Student: Let me start with the surface. The target is an aryl-sulfate sulfotransferase from Alphaproteobacteria, or perhaps one domain of it, and the binder is an antibody Fv that covers parts of its helices and a loop near the end of the chain.
Target sequence: MIRKHSISLHGHRTSFSLEDAFWQEIRTIADHRQMPIASLIAEIDSNRRPDCNLSSALRLYVLDWLKGTLAS
Starting binder, VH and VL: VH: QVQLQQPGAELVKPGTSMKLSCKASGYTFKYSEMHWVKQRPGQGLEWIGMIYAFDDNTKYNENFKSKATLTVDKSSSTAYMQFSSLTSEDSAVYYCVRYTIIKIGGGFDPFYWGQGTTLTVSS VL: DIVLTQSPASLAVSLGQRATISCRASESVTKGSVTFMHWYQQKPGQPPKLLIFRASNLQSGIPVRFSGSGSRTDFTLTINPVEADDVATYYCHQDNKIPWTFGSGTKLEIK

Predicted starting complex, target first:
Amino acid sequence: MIRKHSISLHGHRTSFSLEDAFWQEIRTIADHRQMPIASLIAEIDSNRRPDCNLSSALRLYVLDWLKGTLAS
Amino acid sequence: QVQLQQPGAELVKPGTSMKLSCKASGYTFKYSEMHWVKQRPGQGLEWIGMIYAFDDNTKYNENFKSKATLTVDKSSSTAYMQFSSLTSEDSAVYYCVRYTIIKIGGGFDPFYWGQGTTLTVSS
Amino acid sequence: DIVLTQSPASLAVSLGQRATISCRASESVTKGSVTFMHWYQQKPGQPPKLLIFRASNLQSGIPVRFSGSGSRTDFTLTINPVEADDVATYYCHQDNKIPWTFGSGTKLEIK
Repeated sequence: MIRKHSISLHGHRTSFSLEDAFWQEIRTIADHRQMPIASLIAEIDSNRRPDCNLSSALRLYVLDWLKGTLAS
Repeated sequence: QVQLQQPGAELVKPGTSMKLSCKASGYTFKYSEMHWVKQRPGQGLEWIGMIYAFDDNTKYNENFKSKATLTVDKSSSTAYMQFSSLTSEDSAVYYCVRYTIIKIGGGFDPFYWGQGTTLTVSS
Repeated sequence: DIVLTQSPASLAVSLGQRATISCRASESVTKGSVTFMHWYQQKPGQPPKLLIFRASNLQSGIPVRFSGSGSRTDFTLTINPVEADDVATYYCHQDNKIPWTFGSGTKLEIK
């Protein structure tokens, strides 16, 4: 299920849409890194390519996270 | 081509303070955490703490909070660990470790270790 | 702090035989679908070298005779067959929680 989320990034309200499975992985990663979820999303937003929207950048980050568990 | 450059050895006297360096190259310094690990013969490996260059956030092992201060210089991609008041118990090898949780570029390398600095505290 | 209990402390194995090293965590090192347990080899004068990450994944460049297994709290590193180059100390490591913690090491020797 895709859900809309809104957060404040760099002083601006930003929204994005994620499937529940991706959202849960983002929460797990933020918990693992012991950082606020907004801080993790800010990191991902700051590092994304200019023509890659935030939702896609978040999904790709989750993909890169999971590839570490499937390498071999 | 990730590289972490640490001085090979440092010899210092008790009671002094000292700053160990770890110069990073071959990756985007601000998007990886830098961790520090102490190793004494017979005592294994101890995590000291970490610093995240993106927001300067630090986290410390309680055992090292009063001993070590972690900083970064983003312009030179260098991480530092400063000791307060050294004793002989601080004699050890100190590693910097670049930590990442995602696959970036080629293969996955979650823990990249520097070669370590052998610190000898001797009167 | 998560305590890692590694056994045995030392191990002597004949060339060509199997070596098995155990690591037990004082609490689960699994979070979501990821297990935060790793294995290192260390030779004198060198930093630890990553062998296995996330319990069972072989690091690039490591021979397939190294393998890891286990879940939650009980983990095993297997070396089969043991070769002369495998003389080293082996450590388990968890990064599920800070402080990171390490096992006390297993010294492998050839008999």
What does that surface offer a binder?

Tutor: A mixture. One helical stretch presents S39, A42, E43, S46 and N47, which is small and polar with one acid. Another carries Y61, L63, D64, W65, L66 and K67, which is greasier but has charges at hand. Between them in sequence are H32, R33, Q34 and M35, and the loop G68, T69, L70 and A71 follows the second helix. Binder numbers simply count along each chain, not by an antibody scheme. Keep in mind that every structure and every verdict here is a computer estimate drawn from predicted interfaces; nobody has measured binding.

Student: Then the first variant: VH K59T in CDR-H2, VH K103H in CDR-H3 and VL I98S in CDR-L3. Do these make the binder a weaker one?

Tutor: Yes, much weaker by prediction. In the starting design, VH K59 hydrogen-bonds to the backbone of target Q34, and VL I98 rests on that same residue. VH K103 lies along target K67 and pairs backbone to backbone with D64. With all three mutations the model gives no trustworthy placement, so the new contacts can't be read. Perhaps the shorter, more polar T59 and S98 cover Q34 less well, but the three aren't separated.

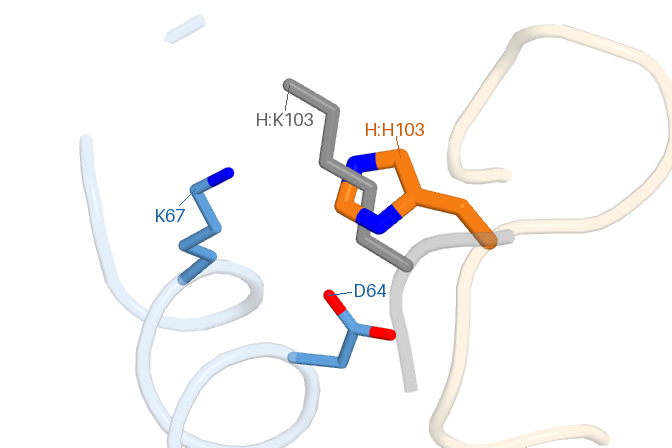
Close-up of VH K103H beside target residues D64 and K67, with the old side chain in gray, the new one in orange and the target in blue. Throughout, dashed lines are the polar contacts of just the one model drawn; the description keeps to bonds found in a majority of the models.

Student: Next, VH N57T in CDR-H2, VH F108Y in CDR-H3 and VL I98T in CDR-L3. Would they strengthen the grip?

Tutor: No, the predicted grip is far weaker. VH N57 has no lasting contact to lose at this stage, whereas VH F108 lies on target G68 and VL I98 on Q34. Again the modelled complex is too uncertain to compare side chains. One inference is that a polar threonine suits the I98 spot less than a greasy side chain does, as with serine before, but both times other mutations came along.

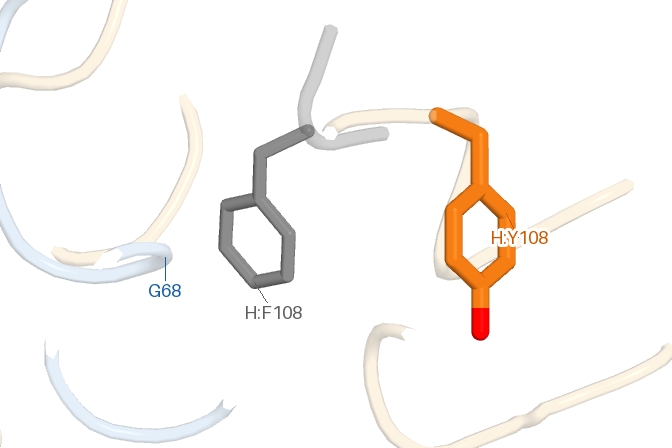
Close-up of VH F108Y beside target residue G68.

Student: True or false: VH Y31F in CDR-H1, VH F54Y in CDR-H2 and VL N57R in CDR-L2 together boost affinity.

Tutor: True, predicted affinity goes up, and this variant becomes the best design so far. VH F31 still covers target E43 and N47 and now reaches S46. VH Y54 swaps packing on E43 and S46 for a hydrogen bond to S46. VL N57 only grazed the T69 to A71 loop; R57 hydrogen-bonds to the backbone of L66 and K67 and lies against L70. Arginine's length and charge plausibly help there, though the gain belongs to the trio. It also comes despite VH K59 losing its contacts with Q34.

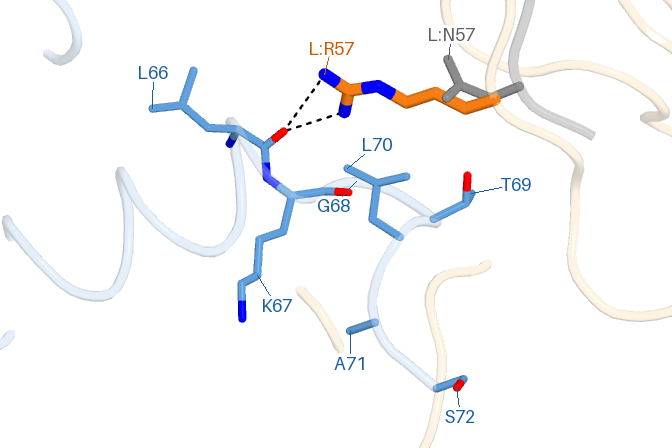
Close-up of VL N57R beside target residues L66, K67, G68, T69, L70, A71 and S72.

Student: Now a single mutation, VH Y99L in CDR-H3. Is it an improvement or a regression over the best design so far?

Tutor: A regression, according to the prediction. VH Y99 hydrogen-bonds to target H32, and L99 has no steady partner. The backbone hydrogen bond from VL D95 to H32 disappears as well. The likely reason is simple: leucine's side chain can't form a hydrogen bond. New packing by VH I101 on R33 doesn't make up for it.

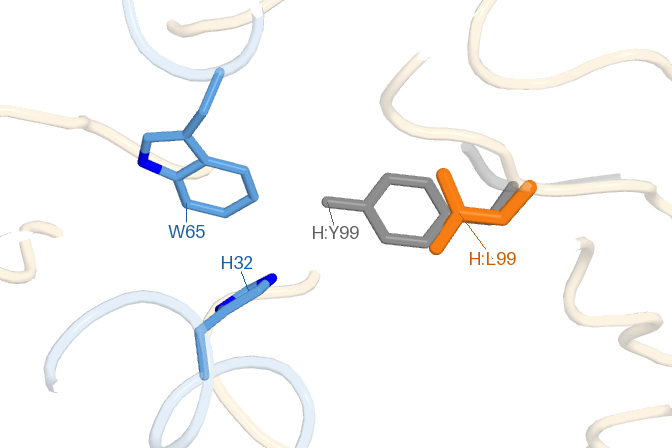
Close-up of VH Y99L beside target residues H32 and W65.

Student: Is VH F31L, in CDR-H1, bad news for binding?

Tutor: Yes, it is predicted to be bad news, though not drastically so. VH F31 spreads over target E43, S46 and N47, while L31 keeps only N47. Leucine is greasy too, so what seems to matter is the broad, flat ring it lacks. VL R57 also gives up its hydrogen bond to the backbone of L66.

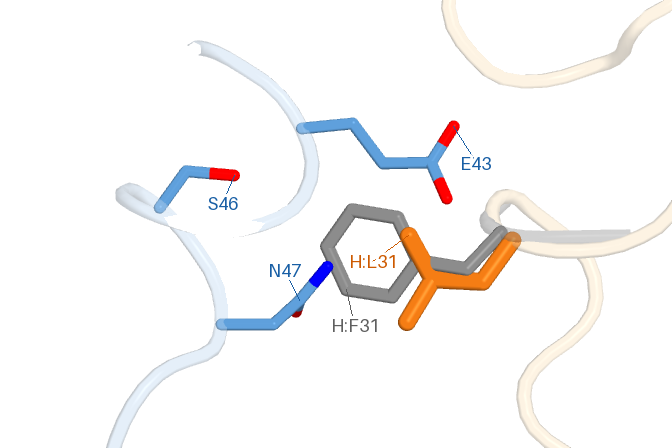
Close-up of VH F31L beside target residues E43, S46 and N47.

Student: Could you tell me whether VH Y52S in CDR-H2, together with VL F53L in the framework next to CDR-L2, gives a weaker binder?

Tutor: Yes, a far weaker one in the predictions. VH Y52 packs on target M35 and hydrogen-bonds to E43, while VL F53 lies on G68 and T69. With both changed, the model can't place the binder reliably. Both mutations remove an aromatic ring from the interface, which may be the trouble, but the pair doesn't show which loss matters more.

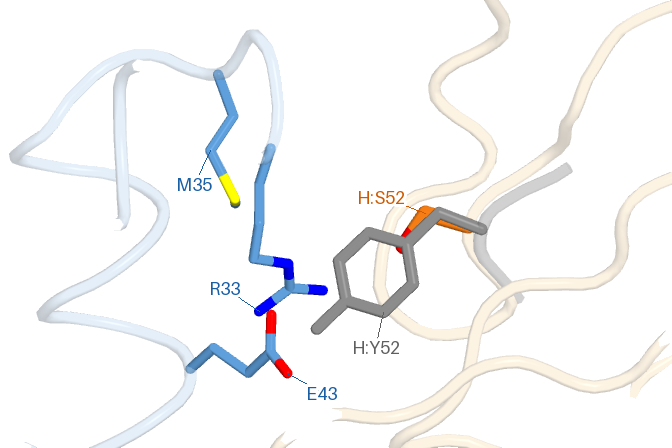
Close-up of VH Y52S beside target residues R33, M35 and E43.

Student: And VL F53W by itself? Would that strengthen the hold on the target?

Tutor: No, the computed hold weakens. VL F53 touches target G68 and T69, but W53 keeps only G68. Nearby, VL R57 picks up T69 but loses its hydrogen bond to the L66 backbone, and VH F108 comes off T69. Tryptophan is aromatic like phenylalanine, so its extra bulk may be what this spot handles poorly.

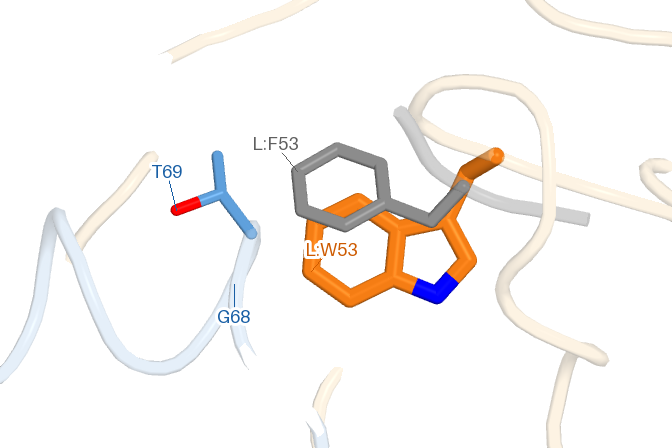
Close-up of VL F53W beside target residues G68 and T69.

Student: True or false: VH F108T, in CDR-H3, raises affinity.

Tutor: False; predicted affinity goes down. In the best design so far, VH F108 lies across target G68 and T69. T108 reaches nothing steadily, and the VL D95 backbone hydrogen bond to H32 goes too. Threonine is probably too small to fill the space the ring occupied.

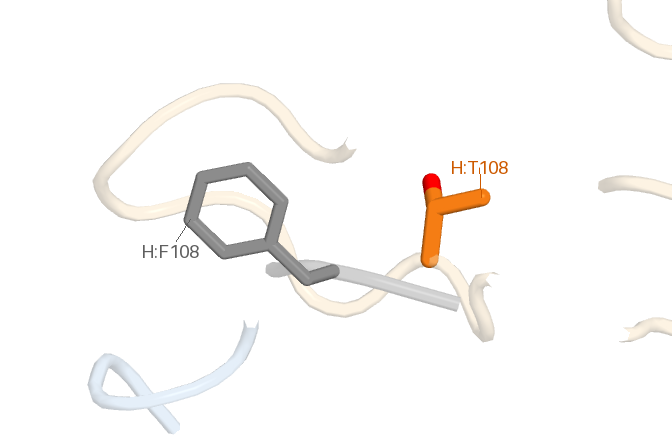
Close-up of VH F108T with the old binder laid onto the new pose, where no target residue is close enough to be drawn.

Student: Next come two mutations to asparagine, VH T28N in CDR-H1 and VL S33N in CDR-L1. Improvement or regression?

Tutor: An improvement in the predictions, and the new best design so far. VH T28 had no lasting contact, but N28 hydrogen-bonds to target S46 and N47. An amide side chain is a natural match for that polar patch. VL N33 gains a hydrogen bond to T69 through its own backbone, so the side chain isn't making that contact directly. VH Y54 now packs on S39 and A42. The cost includes the VH Y99 hydrogen bond to H32, and the two mutations can't be credited separately.

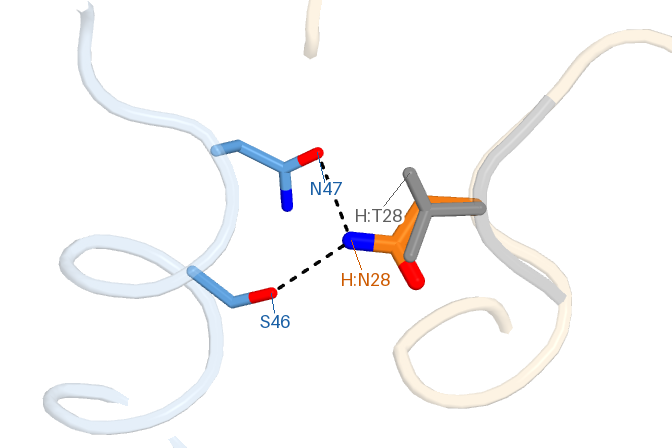
Close-up of VH T28N beside target residues S46 and N47, with the old binder laid onto the new pose.

Student: Is VH F31Y, which puts the original tyrosine back in CDR-H1, bad for binding?

Tutor: Neither good nor bad; the prediction is about level, so the best design so far stays. F31 and Y31 both pack on target A42, E43 and S46. The only listed loss is VH Y54's contact with A42. It seems the aromatic ring does the work here and the extra hydroxyl adds little.

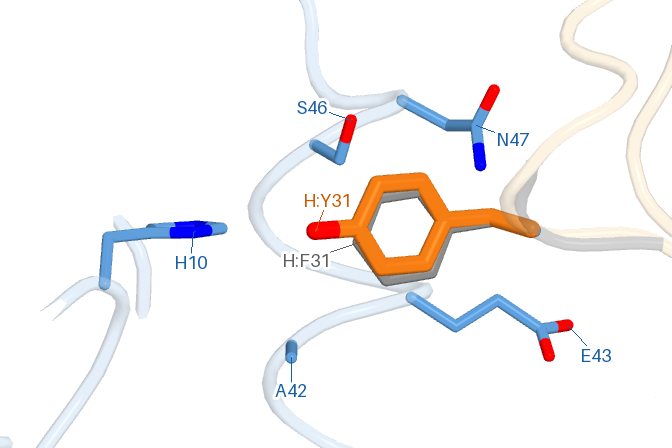
Close-up of VH F31Y beside target residues H10, A42, E43, S46 and N47.

Student: What about VH N28S in CDR-H1 with VH K59R in CDR-H2? Is that a weaker binder?

Tutor: Yes, much weaker as modelled. VH S28 loses the hydrogen bonds to target S46 and N47 and only brushes N47, perhaps because serine is shorter than asparagine. VH R59, on the other hand, gains hydrogen bonds to both the side chain and the backbone of Q34, where K59 merely packed. On paper that is a gain, so the contacts don't fully explain so large a drop.

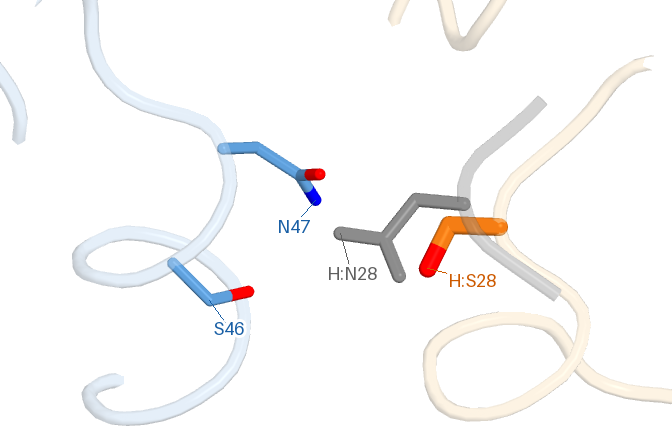
Close-up of VH N28S beside target residues S46 and N47.

Student: Suppose three positions go back to their starting residues: VH N28T, VH Y54F and VL N33S. Does the grip strengthen?

Tutor: No, it is predicted to weaken greatly. VH T28 has no steady contact, so the hydrogen bonds to target S46 and N47 are gone. VH F54 keeps A42 but trades S39 for E43, and VL S33 loses its backbone hydrogen bond to T69. The lost polar contacts are a reasonable suspect. VH Y99 does recover its hydrogen bond to H32, but that doesn't rescue the variant.

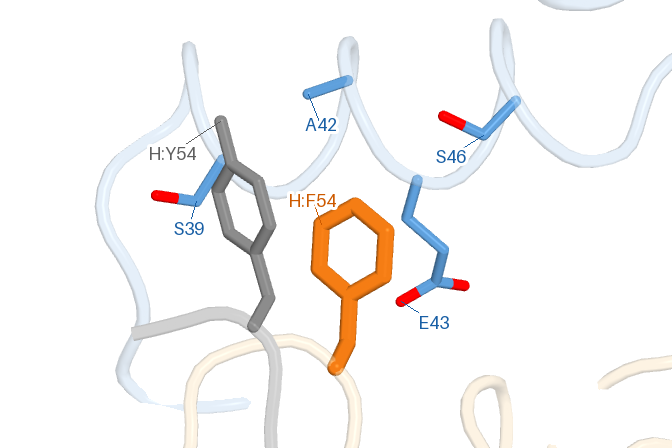
Close-up of VH Y54F beside target residues S39, A42, E43 and S46.

Student: True or false: VH F31L in CDR-H1, VH I101K in CDR-H3 and VL N33F in CDR-L1 would lift affinity.

Tutor: False; the predicted affinity falls a long way. VH F31 covers target A42, E43 and S46, and VH I101 packs on Y61, D64 and W65. VL N33 supplies the backbone hydrogen bond to T69. The mutated complex has no dependable pose to inspect. Putting a charged lysine where isoleucine meets two aromatic residues looks unfavorable, but the trio hides each share.

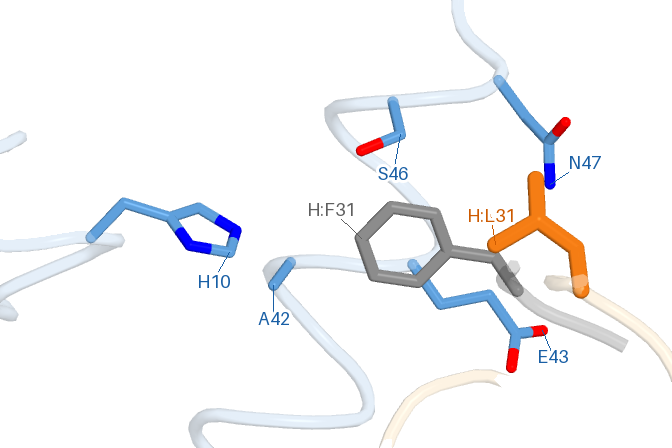
Close-up of VH F31L beside target residues H10, A42, E43, S46 and N47.

Student: VL R54S in CDR-L2, on its own: better or worse than the best design so far?

Tutor: A regression, and a large one by prediction. VL R54 hydrogen-bonds to the backbone of target W65 and packs on W65 and G68. S54 keeps just a hydrogen bond, now to the backbone of G68. Serine is probably too short to cover W65 as arginine does. Since nothing else changed, the loss belongs to this mutation.

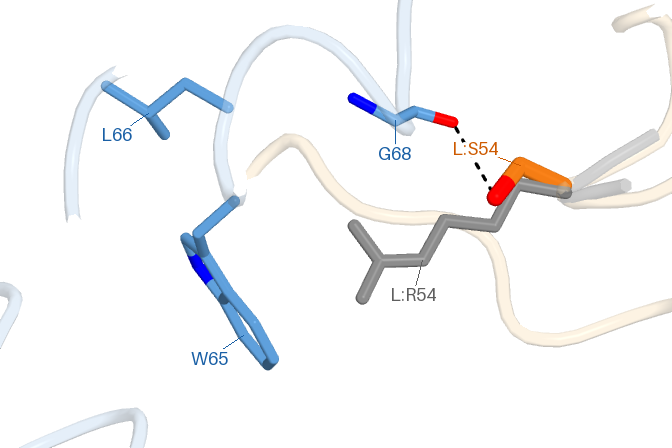
Close-up of VL R54S beside target residues W65, L66 and G68.

Student: Would VH F31L in CDR-H1 plus VH Y52W in CDR-H2 be bad news?

Tutor: Yes, very bad news in the predictions. VH F31 packs on target A42, E43 and S46; VH Y52 packs on M35 and hydrogen-bonds to E43. Here too the model finds no placement worth trusting. F31L was unfavorable alone in an earlier background, so it may contribute, and tryptophan's bulk at 52 may as well. This pair can't divide the blame.

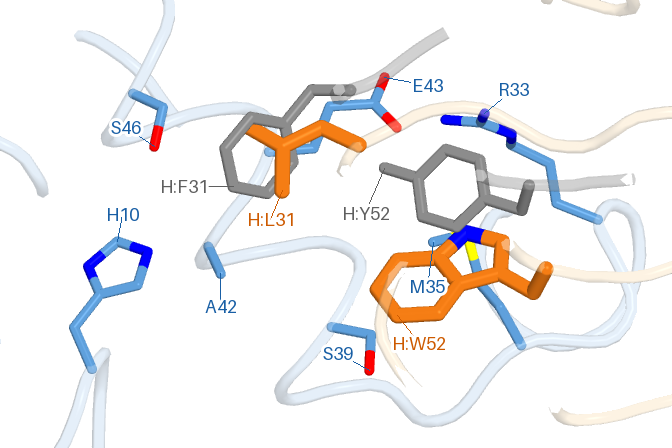
Close-up of VH F31L and VH Y52W beside target residues H10, R33, M35, S39, A42, E43 and S46.

Student: Now VH I102P, a proline in the middle of CDR-H3. Does it make a weaker binder?

Tutor: Not weaker; stronger, by prediction, and it becomes the best design so far. VH I102 packed on target E43, N47 and Y61, whereas P102 sits on G68 and T69 as the whole pose shifts. VH I104 now packs on L63 and K67 and forms a backbone hydrogen bond to D64. VL R54 loses its packing on W65 and G68. Proline stiffens a backbone, so it may favor a loop shape that brings I104 in, though that is only an inference.

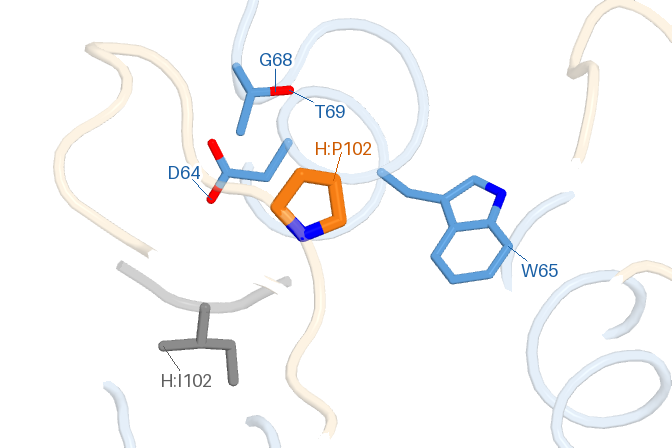
Close-up of VH I102P beside target residues D64, W65, G68 and T69, with the old binder laid onto the new pose.

Student: Would VH N28D in CDR-H1, VH Y52F in CDR-H2 and VL D95E in CDR-L3 strengthen the grip?

Tutor: No, they are predicted to weaken it. VH D28 only grazes target S46 and N47, where N28 hydrogen-bonds to both. VH F52 still packs on M35 and adds S39, but without a hydroxyl it can't keep the hydrogen bond to E43. VL E95 holds H32 through its side chain instead of its backbone, so that contact isn't obviously worse. How much each mutation costs remains open.

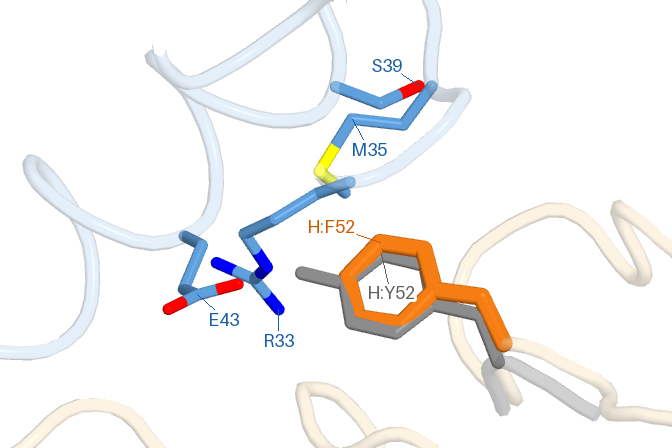
Close-up of VH Y52F beside target residues R33, M35, S39 and E43.

Student: True or false: VH Y54S in CDR-H2 with VL F36S in CDR-L1 boosts affinity.

Tutor: False; predicted affinity drops. VH Y54 hydrogen-bonds to target H10 and packs on H10, S39 and A42, but S54 holds nothing steadily. VL F36 packs on H32 and W65, and S36 hardly reaches H32. Serine is likely too small to replace either ring. Hydrogen bonds from VH D55 to S39 and from VH N57 to the Q34 backbone vanish too, and a new salt bridge from VL K31 to D31 doesn't compensate.

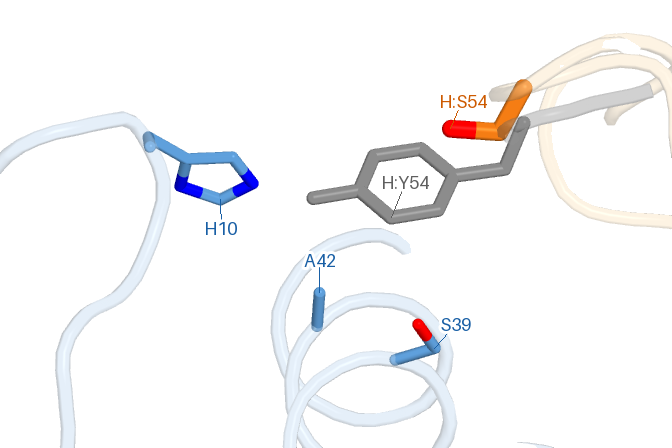
Close-up of VH Y54S beside target residues H10, S39 and A42.

Student: So which design finishes on top?

Tutor: The one with VH I102P. It also carries VH T28N, Y31F and F54Y, and VL S33N and N57R. It is predicted to bind far better than the starting design, with a confidently modelled interface.
Final binder, VH and VL: VH: QVQLQQPGAELVKPGTSMKLSCKASGYNFKFSEMHWVKQRPGQGLEWIGMIYAYDDNTKYNENFKSKATLTVDKSSSTAYMQFSSLTSEDSAVYYCVRYTIPKIGGGFDPFYWGQGTTLTVSS VL: DIVLTQSPASLAVSLGQRATISCRASESVTKGNVTFMHWYQQKPGQPPKLLIFRASRLQSGIPVRFSGSGSRTDFTLTINPVEADDVATYYCHQDNKIPWTFGSGTKLEIK

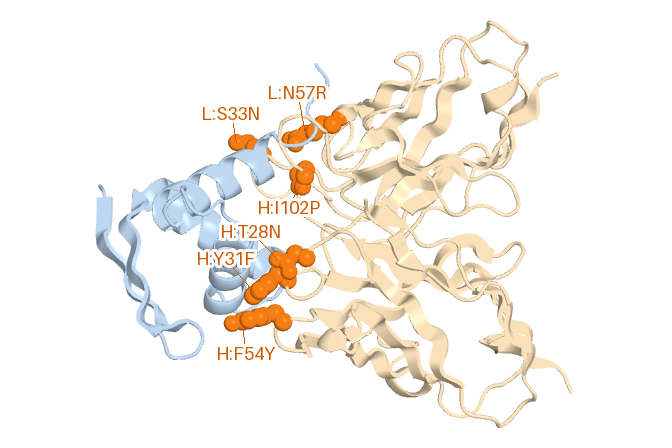
The whole final complex, with the target in pale blue, the binder in pale orange and the side chains that differ from the start as orange spheres.

Student: What, then, does this target want from a binder?

Tutor: Along the helix from S39 to N47, the predictions favor aromatic rings and well-placed polar groups from VH. Position 31 wants a ring: phenylalanine and tyrosine come out level, and leucine is worse. Tyrosine looks best at 52 and 54, where it combines packing with hydrogen bonds, and asparagine at 28 suits S46 and N47. Those last three were only ever changed in company, so hold them more loosely.

Around H32 to M35, the final model keeps a salt bridge from VH E33 to R33, untested by mutation, and VL I98 on Q34. Both variants with a small polar residue at 98 did badly, though never with that change alone.

At the second helix and the loop after it, VL R54 is the clearest requirement, since serine alone costs a great deal. VL R57 reaches the backbone of L66 and G68 and probably helps. VL F53 beats tryptophan, and VL F36 appears useful against H32 and W65. In CDR-H3, proline at 102 is favored on its own evidence, with greasy I101 and I104 on either side of K103, which forms a salt bridge with D64. VH Y99 and F108 each beat their lone replacement in earlier poses, but neither makes a listed contact in the final one, so their role now is less certain.

What to avoid, then, is shrinking the aromatic residues or VL R54 to small side chains, adding bulk at VL 53, and putting a charge at VH 101, with the caution that the last was seen only alongside other mutations.